The target is a DUF4143 domain-containing protein from Mobiluncus mulieris, possibly just one domain of it, and the binder is an 82-residue minibinder.

Target sequence: MLLRDALLGHRASNTGHDLENMVFLELLRREYQVSSAETPKGEIDFYAQRGEETRYIQVALSALEPDTLTRELRSFQALPTGSNCVLITMDRLLLDTGAIPQLNAAEFLAGAELPF

Starting binder: SYRSLSPADRARVDDAMRQAAEAVRREPKDIDDVPALAERLYRSLEREGMDPRAIALLRSMLPPFARLFREYREEERRRRAR

This is the structural model for those sequences.
């Protein structure tokens, strides 16, 4: 996701970008400072900071397909042990994400707190 | 954009997005109500003299929000039917 698109009010034509933009604005509403994070294993959609609170957040429409789930989780692997990571998707089914918390996007946008 | 709005206008944008998300979270069929709710909201905010930039932001977000959740709900139904 490109933060420039969200900051400039750019009309997104891609449903995945629409979800990422909505998550971005919700993080801003909750007063997080938000950037993207680049790692050797891929880019992470959001790095959110508020006070001492930090989160690495990946956003996808769905991660039910194993290859998609693997790809979304791969970027987290480059982070230091103990990093606070969250996977946000439209899925209502609990996925096998190991130690990474999963959060439903509708729940998040309705006010659910980020894990940790 | 969002951060350039007054605190009052930001609160109204926040409330609109929260109501749309809650409608979708509570009942999947309530996503069909979001477009009508959005139109009533836009007219109300225009009458109150809200910053046109805030109204433009809502118009850019609420229709894609409804479409995204409707499309996802339809895809979920197809997957279960198989």
């Amino acid at each position: 996701m490109l933060l420039r698109d969200a900051l400039l009010g750019h009309r997104a034509s891609n449903t995945g970008h629409d979800l990422e933009n909505m998550v971005f604005l919700e993080l801003l509403r909750r007063e997080y400072q938000v950037s993207s994070a680049e790692t050797p294993k891929g880019e992470i959609d959001f790095y959110a900071q508020r006070g001492e609170e930090t989160r690495y957040i990946q956003v996808a429409l769905s991660a039910l397909e194993p290859d998609t789930l693997t790809r979304e989780l791969r970027s987290f692997q480059a982070l230091p042990t103990g990093s606070n990571c969250v996977l946000i998707t439209m899925d209502r089914l609990l996925l096998d994400t190991g130690a990474i918390p999963q959060l439903n996007a509708a729940e998040f946008l309705a006010g659910a707190e980020l894990p940790f | 954009s969002y951060r350039s709005l007054s605190p009052a206008d930001r609160a109204r944008v926040d409330d609109a997005m929260r109501q749309a998300a809650e409608a979708v979270r509570r009942e999947p069929k309530d996503i069909d109500d979001v477009p009508a709710l959005a139109e009533r909201l836009y007219r109300s905010l225009e009458r109150e003299g809200m910053d046109p930039r805030a109204i433009a932001l809502l118009r850019s977000m609420l229709p894609p929000f409804a479409r995204l959740f409707r499309e996802y709900r339809e895809e979920e139904r197809r997957r279960r039917a198989r």

The site combines hydrophobic target residues, including L19, M22, L25, M90 and L109, with charged ones such as R29, R92 and E107, spread over helices and loops. Every structure and outcome here is a computed prediction, untested by experiment. Each trial mutates the parent sequence, meaning the best binder so far.

## Trial 1: position 15

Suppose the binder has D to S at position 15: is it predicted to bind more poorly? No, better, and the mutation is kept.

The starting binder has no reliable placement on the target. Its new serine, in helix 1, makes no lasting contact, so the benefit of removing this charge may be indirect.

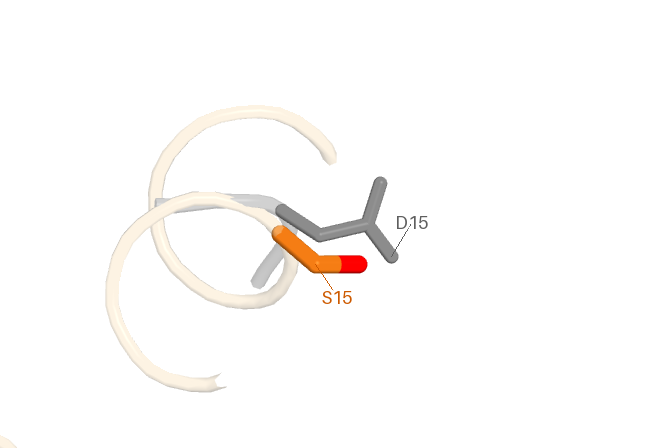
D to S at position 15, with no target residue near enough to draw; close-ups show old side chains gray, new ones orange and target residues blue. Each close-up shows one of several predicted models, with close polar atoms joined by dashes; a bond that most other predictions lack is treated as absent in the text.

## Trial 2: positions 65 and 68

Do F to L at position 65 and L to V at position 68 raise predicted binding? They do, and both carry forward.

Both shrink helix 3 side chains. Position 65 keeps target M22 but leaves L109, while 68 trades target L61 and M90 for D18. Binder D14 and R18 gain salt bridges to target R29 and E26, suggesting that the smaller pair lets the binder settle differently.

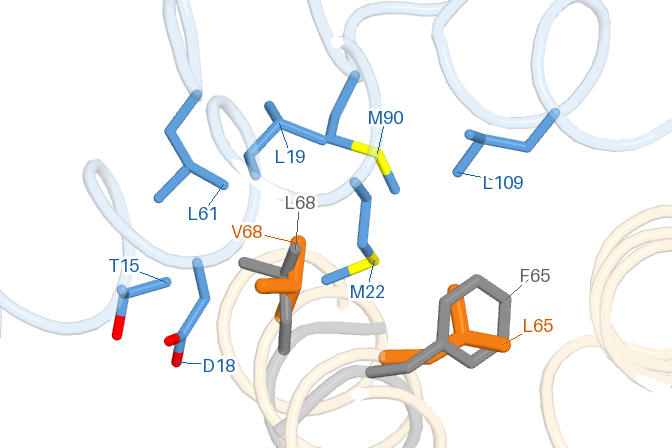
L to V at position 68 and F to L at position 65, with target L19, M22 and L109.

## Trial 3: positions 25 and 79

If the binder carries R to K at position 25 and R to L at position 79, does modelled binding get stronger? No, it stays about the same, so the parent sequence stands.

Lysine, also positive, preserves the salt bridge to target E107, and leucine lies against target L64 as arginine does. A backbone hydrogen bond to target R92 appears, while binder D14 loses one to target R29.

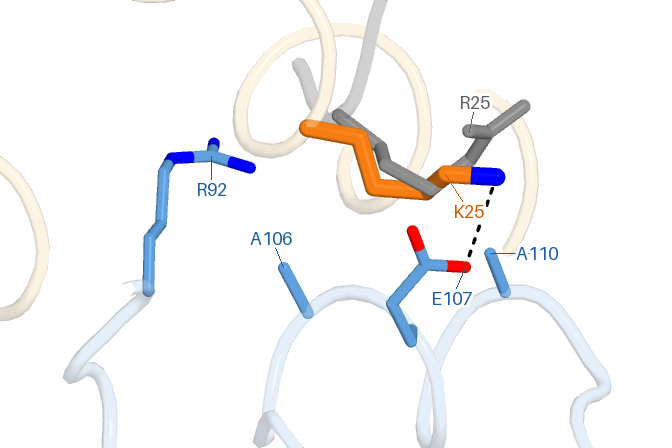
R to K at position 25, with target R92, A106 and E107.

## Trial 4: position 68

Is V to I at position 68 likely to make the binder stickier? No, it is predicted to be less sticky and is dropped.

Isoleucine keeps valine's contacts and also reaches target M90. Binder D14 loses its backbone hydrogen bond to target R29, but that loss accompanies no decline in trial 3, so the contacts offer no clear explanation.

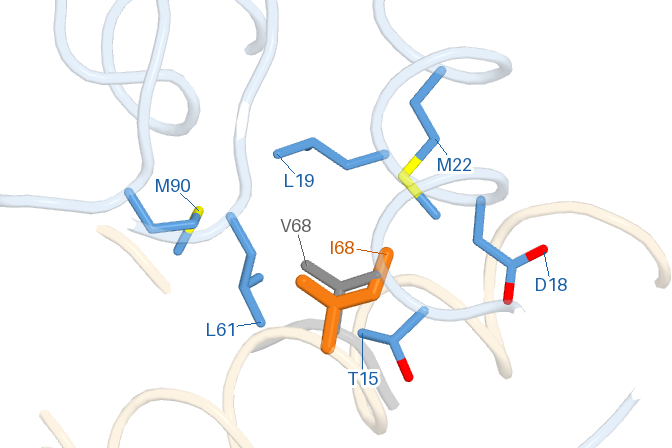
V to I at position 68, with target L19, M22 and M90.

## Trial 5: positions 18 and 71

Do R to L at position 18 and E to A at position 71 help or harm predicted binding? They harm it greatly and are discarded.

In the parent sequence, R18 pairs with target E26 and E71 hydrogen-bonds to target T15. Neither replacement side chain can do this, and the binder loses any dependable pose. Either mutation could be responsible.

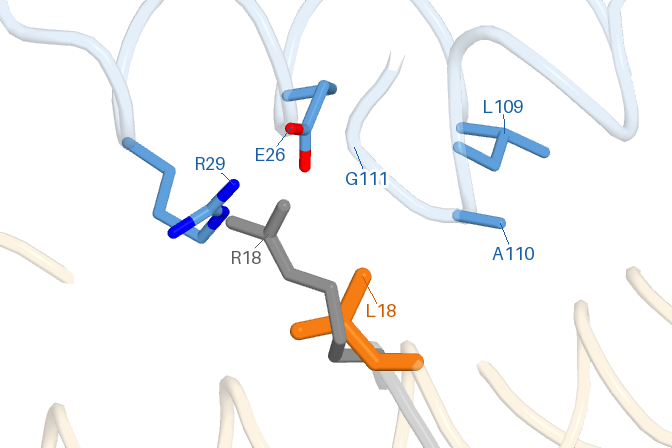
R to L at position 18, with target E26, R29 and A110.

## Trial 6: position 17

Should we expect M to A at position 17 to boost binding? No, expect a decline; methionine stays.

This helix 1 methionine has no persistent target contact, and alanine only grazes target R29. The contacts leave the decline unexplained, though methionine may support the binder's own fold.

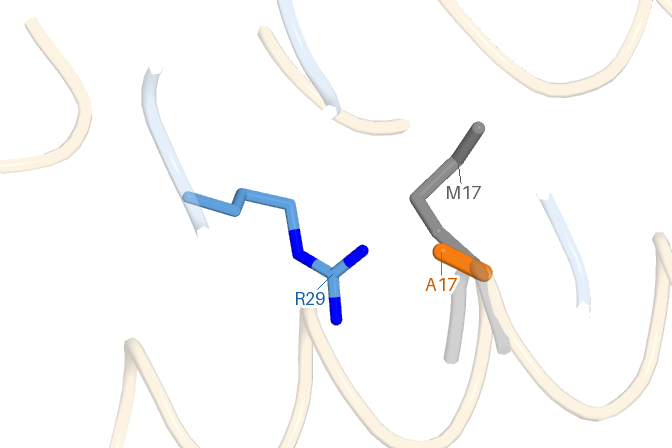
M to A at position 17, with target R29.

## Trial 7: positions 55, 68 and 79

Suppose we combine I to L at position 55, V to I at position 68 and R to F at position 79: is the modelled binder poorer? No, it is better, and all three join the parent sequence.

Position 55 remains off the interface, I68 trades target M22 for M90, and F79 offers a hydrophobic ring to target L64. Binder V24 gains target A106, and binder E27 bridges to target R92. Since isoleucine at 68 fares worse alone, its companions probably matter.

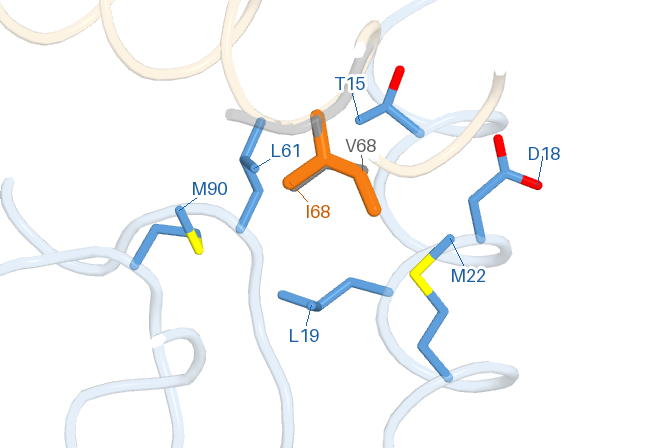
V to I at position 68, with target L19, M22 and M90.

## Trial 8: positions 2 and 27

Do Y to D at position 2 and E to L at position 27 raise predicted binding? They don't; they lower it sharply and are dropped.

Both sit in binder loops, where Y2 rests on target L25 and R29, and E27 pairs with target R92. The variant has no reliable pose, perhaps from losing the ring, the salt bridge or both.

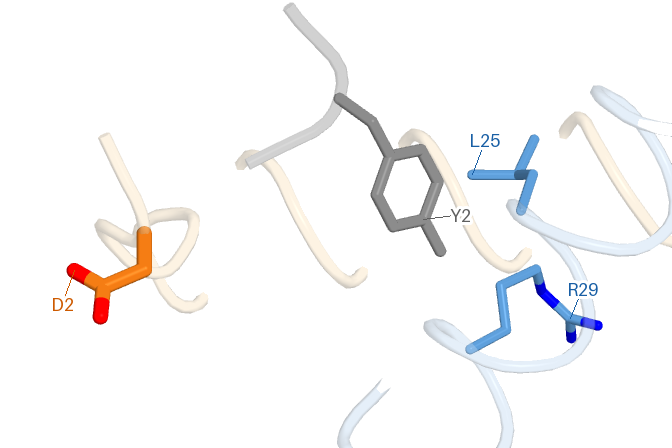
Y to D at position 2, overlaid on the earlier pose beside target L25 and R29.

## Trial 9: positions 61 and 82

With M to V at position 61 and R to I at position 82, does computed binding get stronger? No, it weakens, and neither is kept.

Valine still meets target L25, though with a shorter side chain. At the binder's tail, isoleucine gives up arginine's salt bridge to target E65, a plausible but unisolated cost.

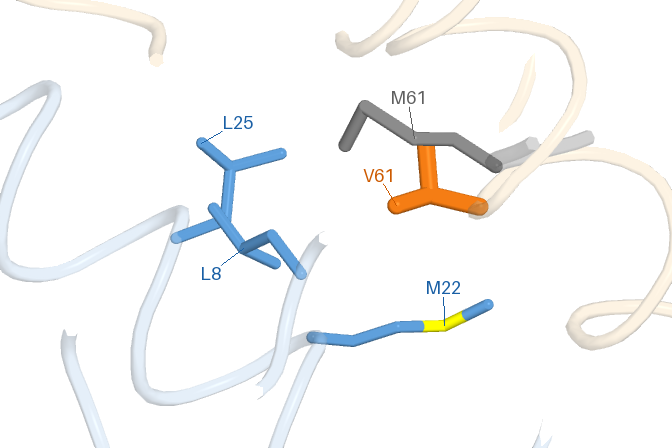
M to V at position 61, with target M22 and L25.

## Trial 10: position 14

Is D to P at position 14 likely to make the binder stickier? No, it is predicted to be far less sticky, so aspartate remains.

Proline touches target R29 but cannot form aspartate's salt bridge. Binder A21 and V24 also lose target L109, A110 and A106. Proline lacks the backbone NH that helices rely on, so it may distort helix 1.

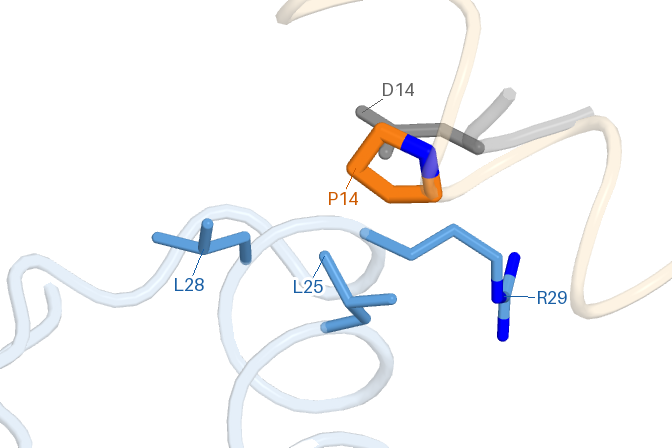
D to P at position 14, overlaid in the new pose with target L25, L28 and R29.

## Trial 11: positions 25 and 65

Do R to F at position 25 and L to A at position 65 help or harm modelled binding? They harm it badly and are set aside.

Phenylalanine removes the charge that pairs with target E107, while alanine shortens a side chain only skimming target M22 and L109. No convincing pose remains. The charge is a reasonable suspect, given that lysine is tolerated, but neither mutation is tested alone.

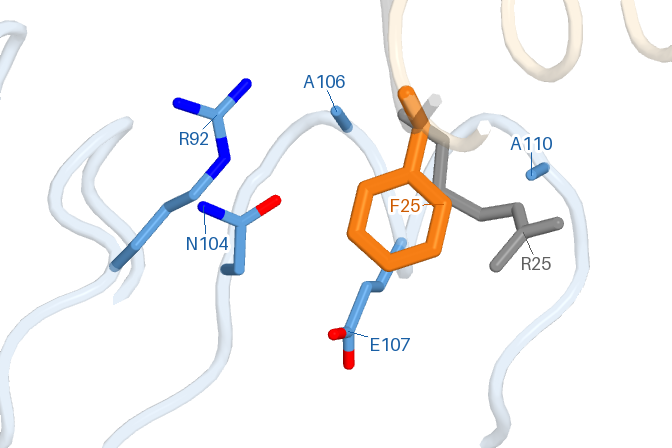
R to F at position 25, with target R92, A106 and E107.

## Trial 12: position 57

Should we expect L to Y at position 57 to boost binding? Yes, a boost is predicted, and tyrosine carries forward.

Leucine, in helix 3, has no lasting target contact, whereas the longer tyrosine brushes target L25, E26 and R29. Binder R18 loses its bridge to target E26 but also moves away from the like-charged target R30. Either the added reach or reduced repulsion could contribute.

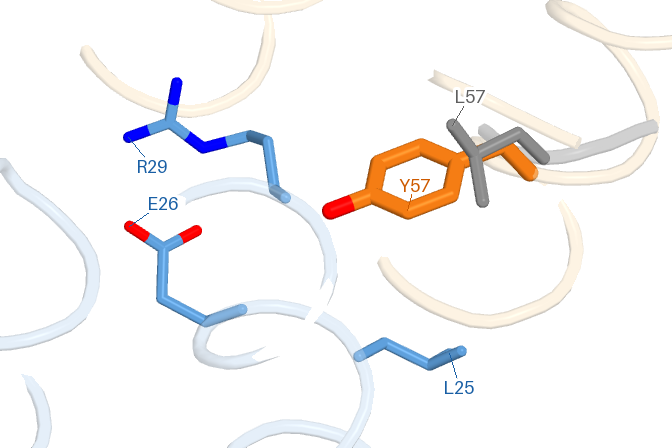
L to Y at position 57, overlaid in the new pose with target L25, E26 and R29.

## Trial 13: positions 20 and 73

Suppose we make A to F at position 20 and R to V at position 73: is predicted binding poorer? Yes, far poorer, and both are dropped.

Neither original residue steadily touches the target, so contacts cannot explain why the pose becomes uncertain. A bulky ring or a helix-disfavoring valine might disturb the binder itself.

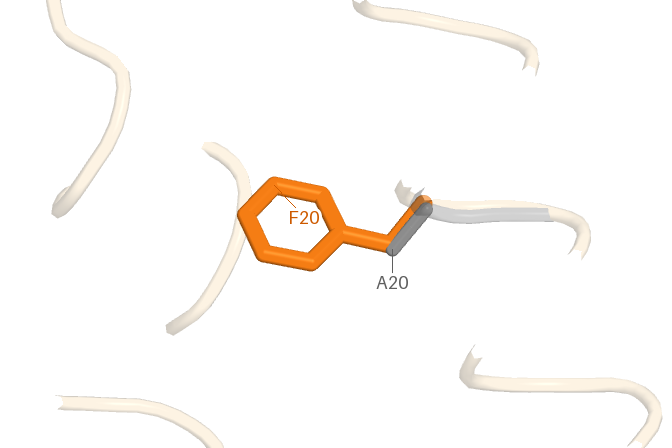
A to F at position 20, overlaid on the earlier pose, with no target residue near enough to draw.

## Trial 14: positions 27 and 67

Do E to D at position 27 and R to S at position 67 raise modelled binding? They do, and both enter the parent sequence.

The shorter aspartate keeps the packing and salt bridge with target R92, which now pairs with binder E76 too. Serine gives up a bridge to target D18. Flanking R92 with acids may outweigh that loss.

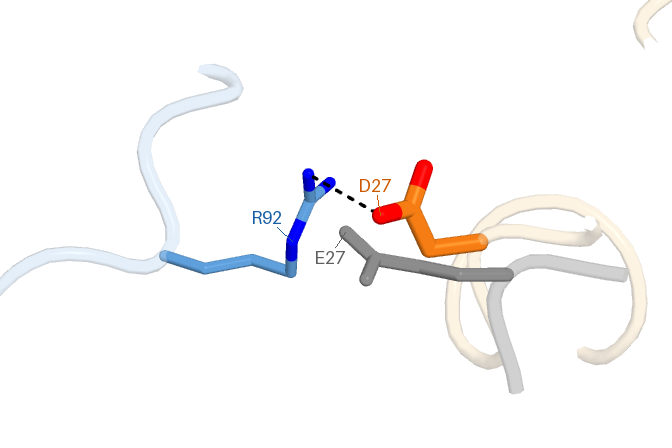
E to D at position 27, with target R92.

## Trial 15: positions 2, 68 and 79

If the binder carries Y to F at position 2, I to M at position 68 and F to R at position 79, does predicted binding strengthen? No, it weakens, and none is kept.

F2 still rests on target R29. M68 trades target T15 and D18 for M22 and L61, and R79 retains target L64 while hydrogen-bonding to S62. These contacts single out no cause.

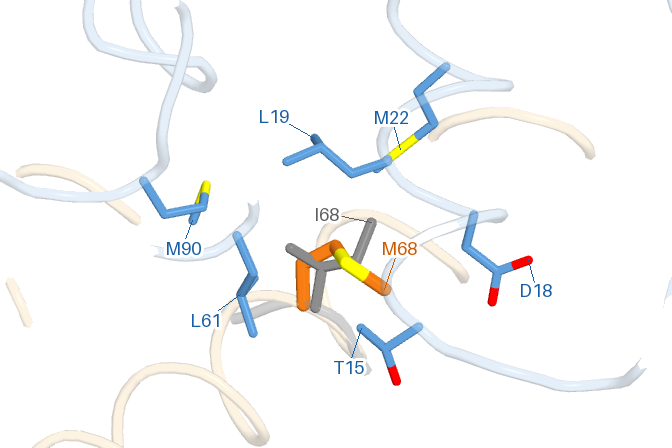
I to M at position 68, with target T15, D18, M22 and L61.

## Trial 16: positions 22 and 27

Are E to M at position 22 and D to E at position 27 likely to make the binder stickier? No, it is predicted to be much less sticky, so both are discarded.

Position 22, in helix 1, loses its charge and still only grazes target A110. E27 bridges to target R92 but no longer packs against it. Glutamate serves there in earlier parent sequences, so position 22 may share the blame.

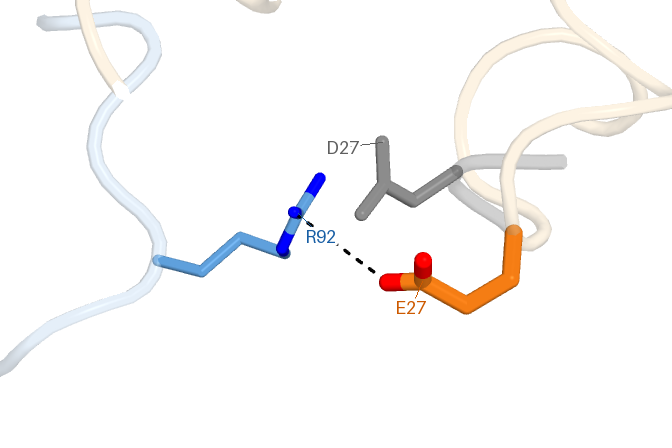
D to E at position 27, with target R92.

## Trial 17: position 24

Does V to I at position 24 help or harm computed binding? Neither, really, and valine stays.

Both branched hydrophobic residues sit against target A106, and the extra carbon finds no new partner.

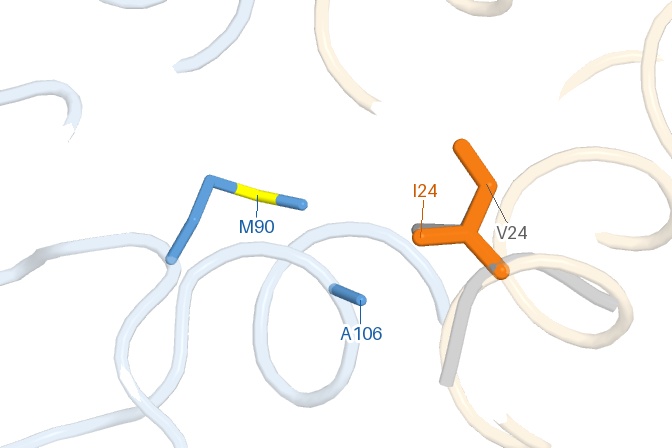
V to I at position 24, with target M90 and A106.

## Trial 18: positions 22 and 75

Should we expect E to R at position 22 and E to P at position 75 to boost binding? No, expect a steep decline; neither is kept.

One reverses a charge near target A110, and the other puts proline in helix 3, where glutamate meets target S62. Either could account for the binder no longer having a clear pose.

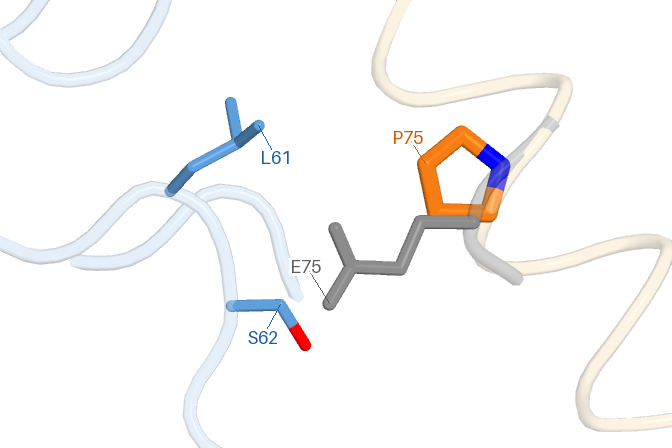
E to P at position 75, with target L61 and S62.

## Trial 19: position 76

Suppose the binder has E to D at position 76: is it predicted to bind more poorly? Yes, far more poorly, so glutamate stays.

The bridge to target R92 survives, but binder A21, V24 and D27 lose packing on target L109, A106 and R92, respectively. The shorter acid may hold its bridge only by shifting the binder.

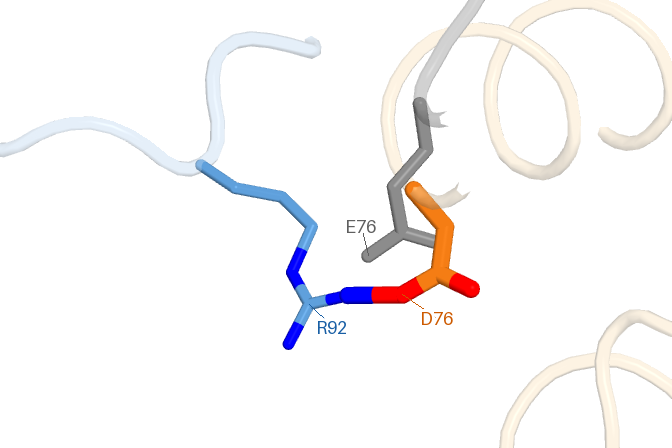
E to D at position 76, overlaid in the new pose with target R92.

## The resulting binder

The best design comes from trial 14 and includes the mutations kept in trials 1, 2, 7 and 12. It is predicted to bind far better than the start, with a confidently modelled interface.

Final binder: SYRSLSPADRARVDSAMRQAAEAVRRDPKDIDDVPALAERLYRSLEREGMDPRALAYLRSMLPPLASIFREYREEERRFRAR

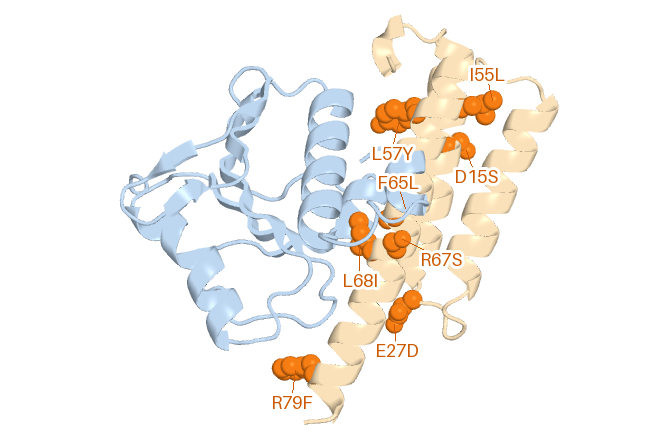
The final complex, with the target pale blue, the binder pale orange and side chains that differ from the start as orange spheres.

## What this target wants

The predictions favor hydrophobic side chains at the center. Binder M61, L65 and I68 cover target L19, M22, L25 and M90, while binder A21 and valine or isoleucine at 24 meet target L109, A110 and A106. Binder rings extend the surface: Y2 on target R29, Y72 on target L61 and M90, and F79 on target L64. Tyrosine is also favored at binder position 57.

Around this, they favor complementary charges: binder D14 for target R29, D27 and E76 for target R92, arginine or lysine at 25 for target E107, and R82 for target E65. Binder R18 and E71 hydrogen-bond to target A110 and T15. Many of these preferences rest on contacts or combined mutations rather than isolated tests.

The predictions disfavor proline in the contacting helices, shortening binder E76 and trimming binder M17. Variants that lose binder E22 also fare badly, though always alongside another mutation. Avoid assuming that a residue with little target contact is free to change, or that matching charge is enough without the side-chain length to suit it.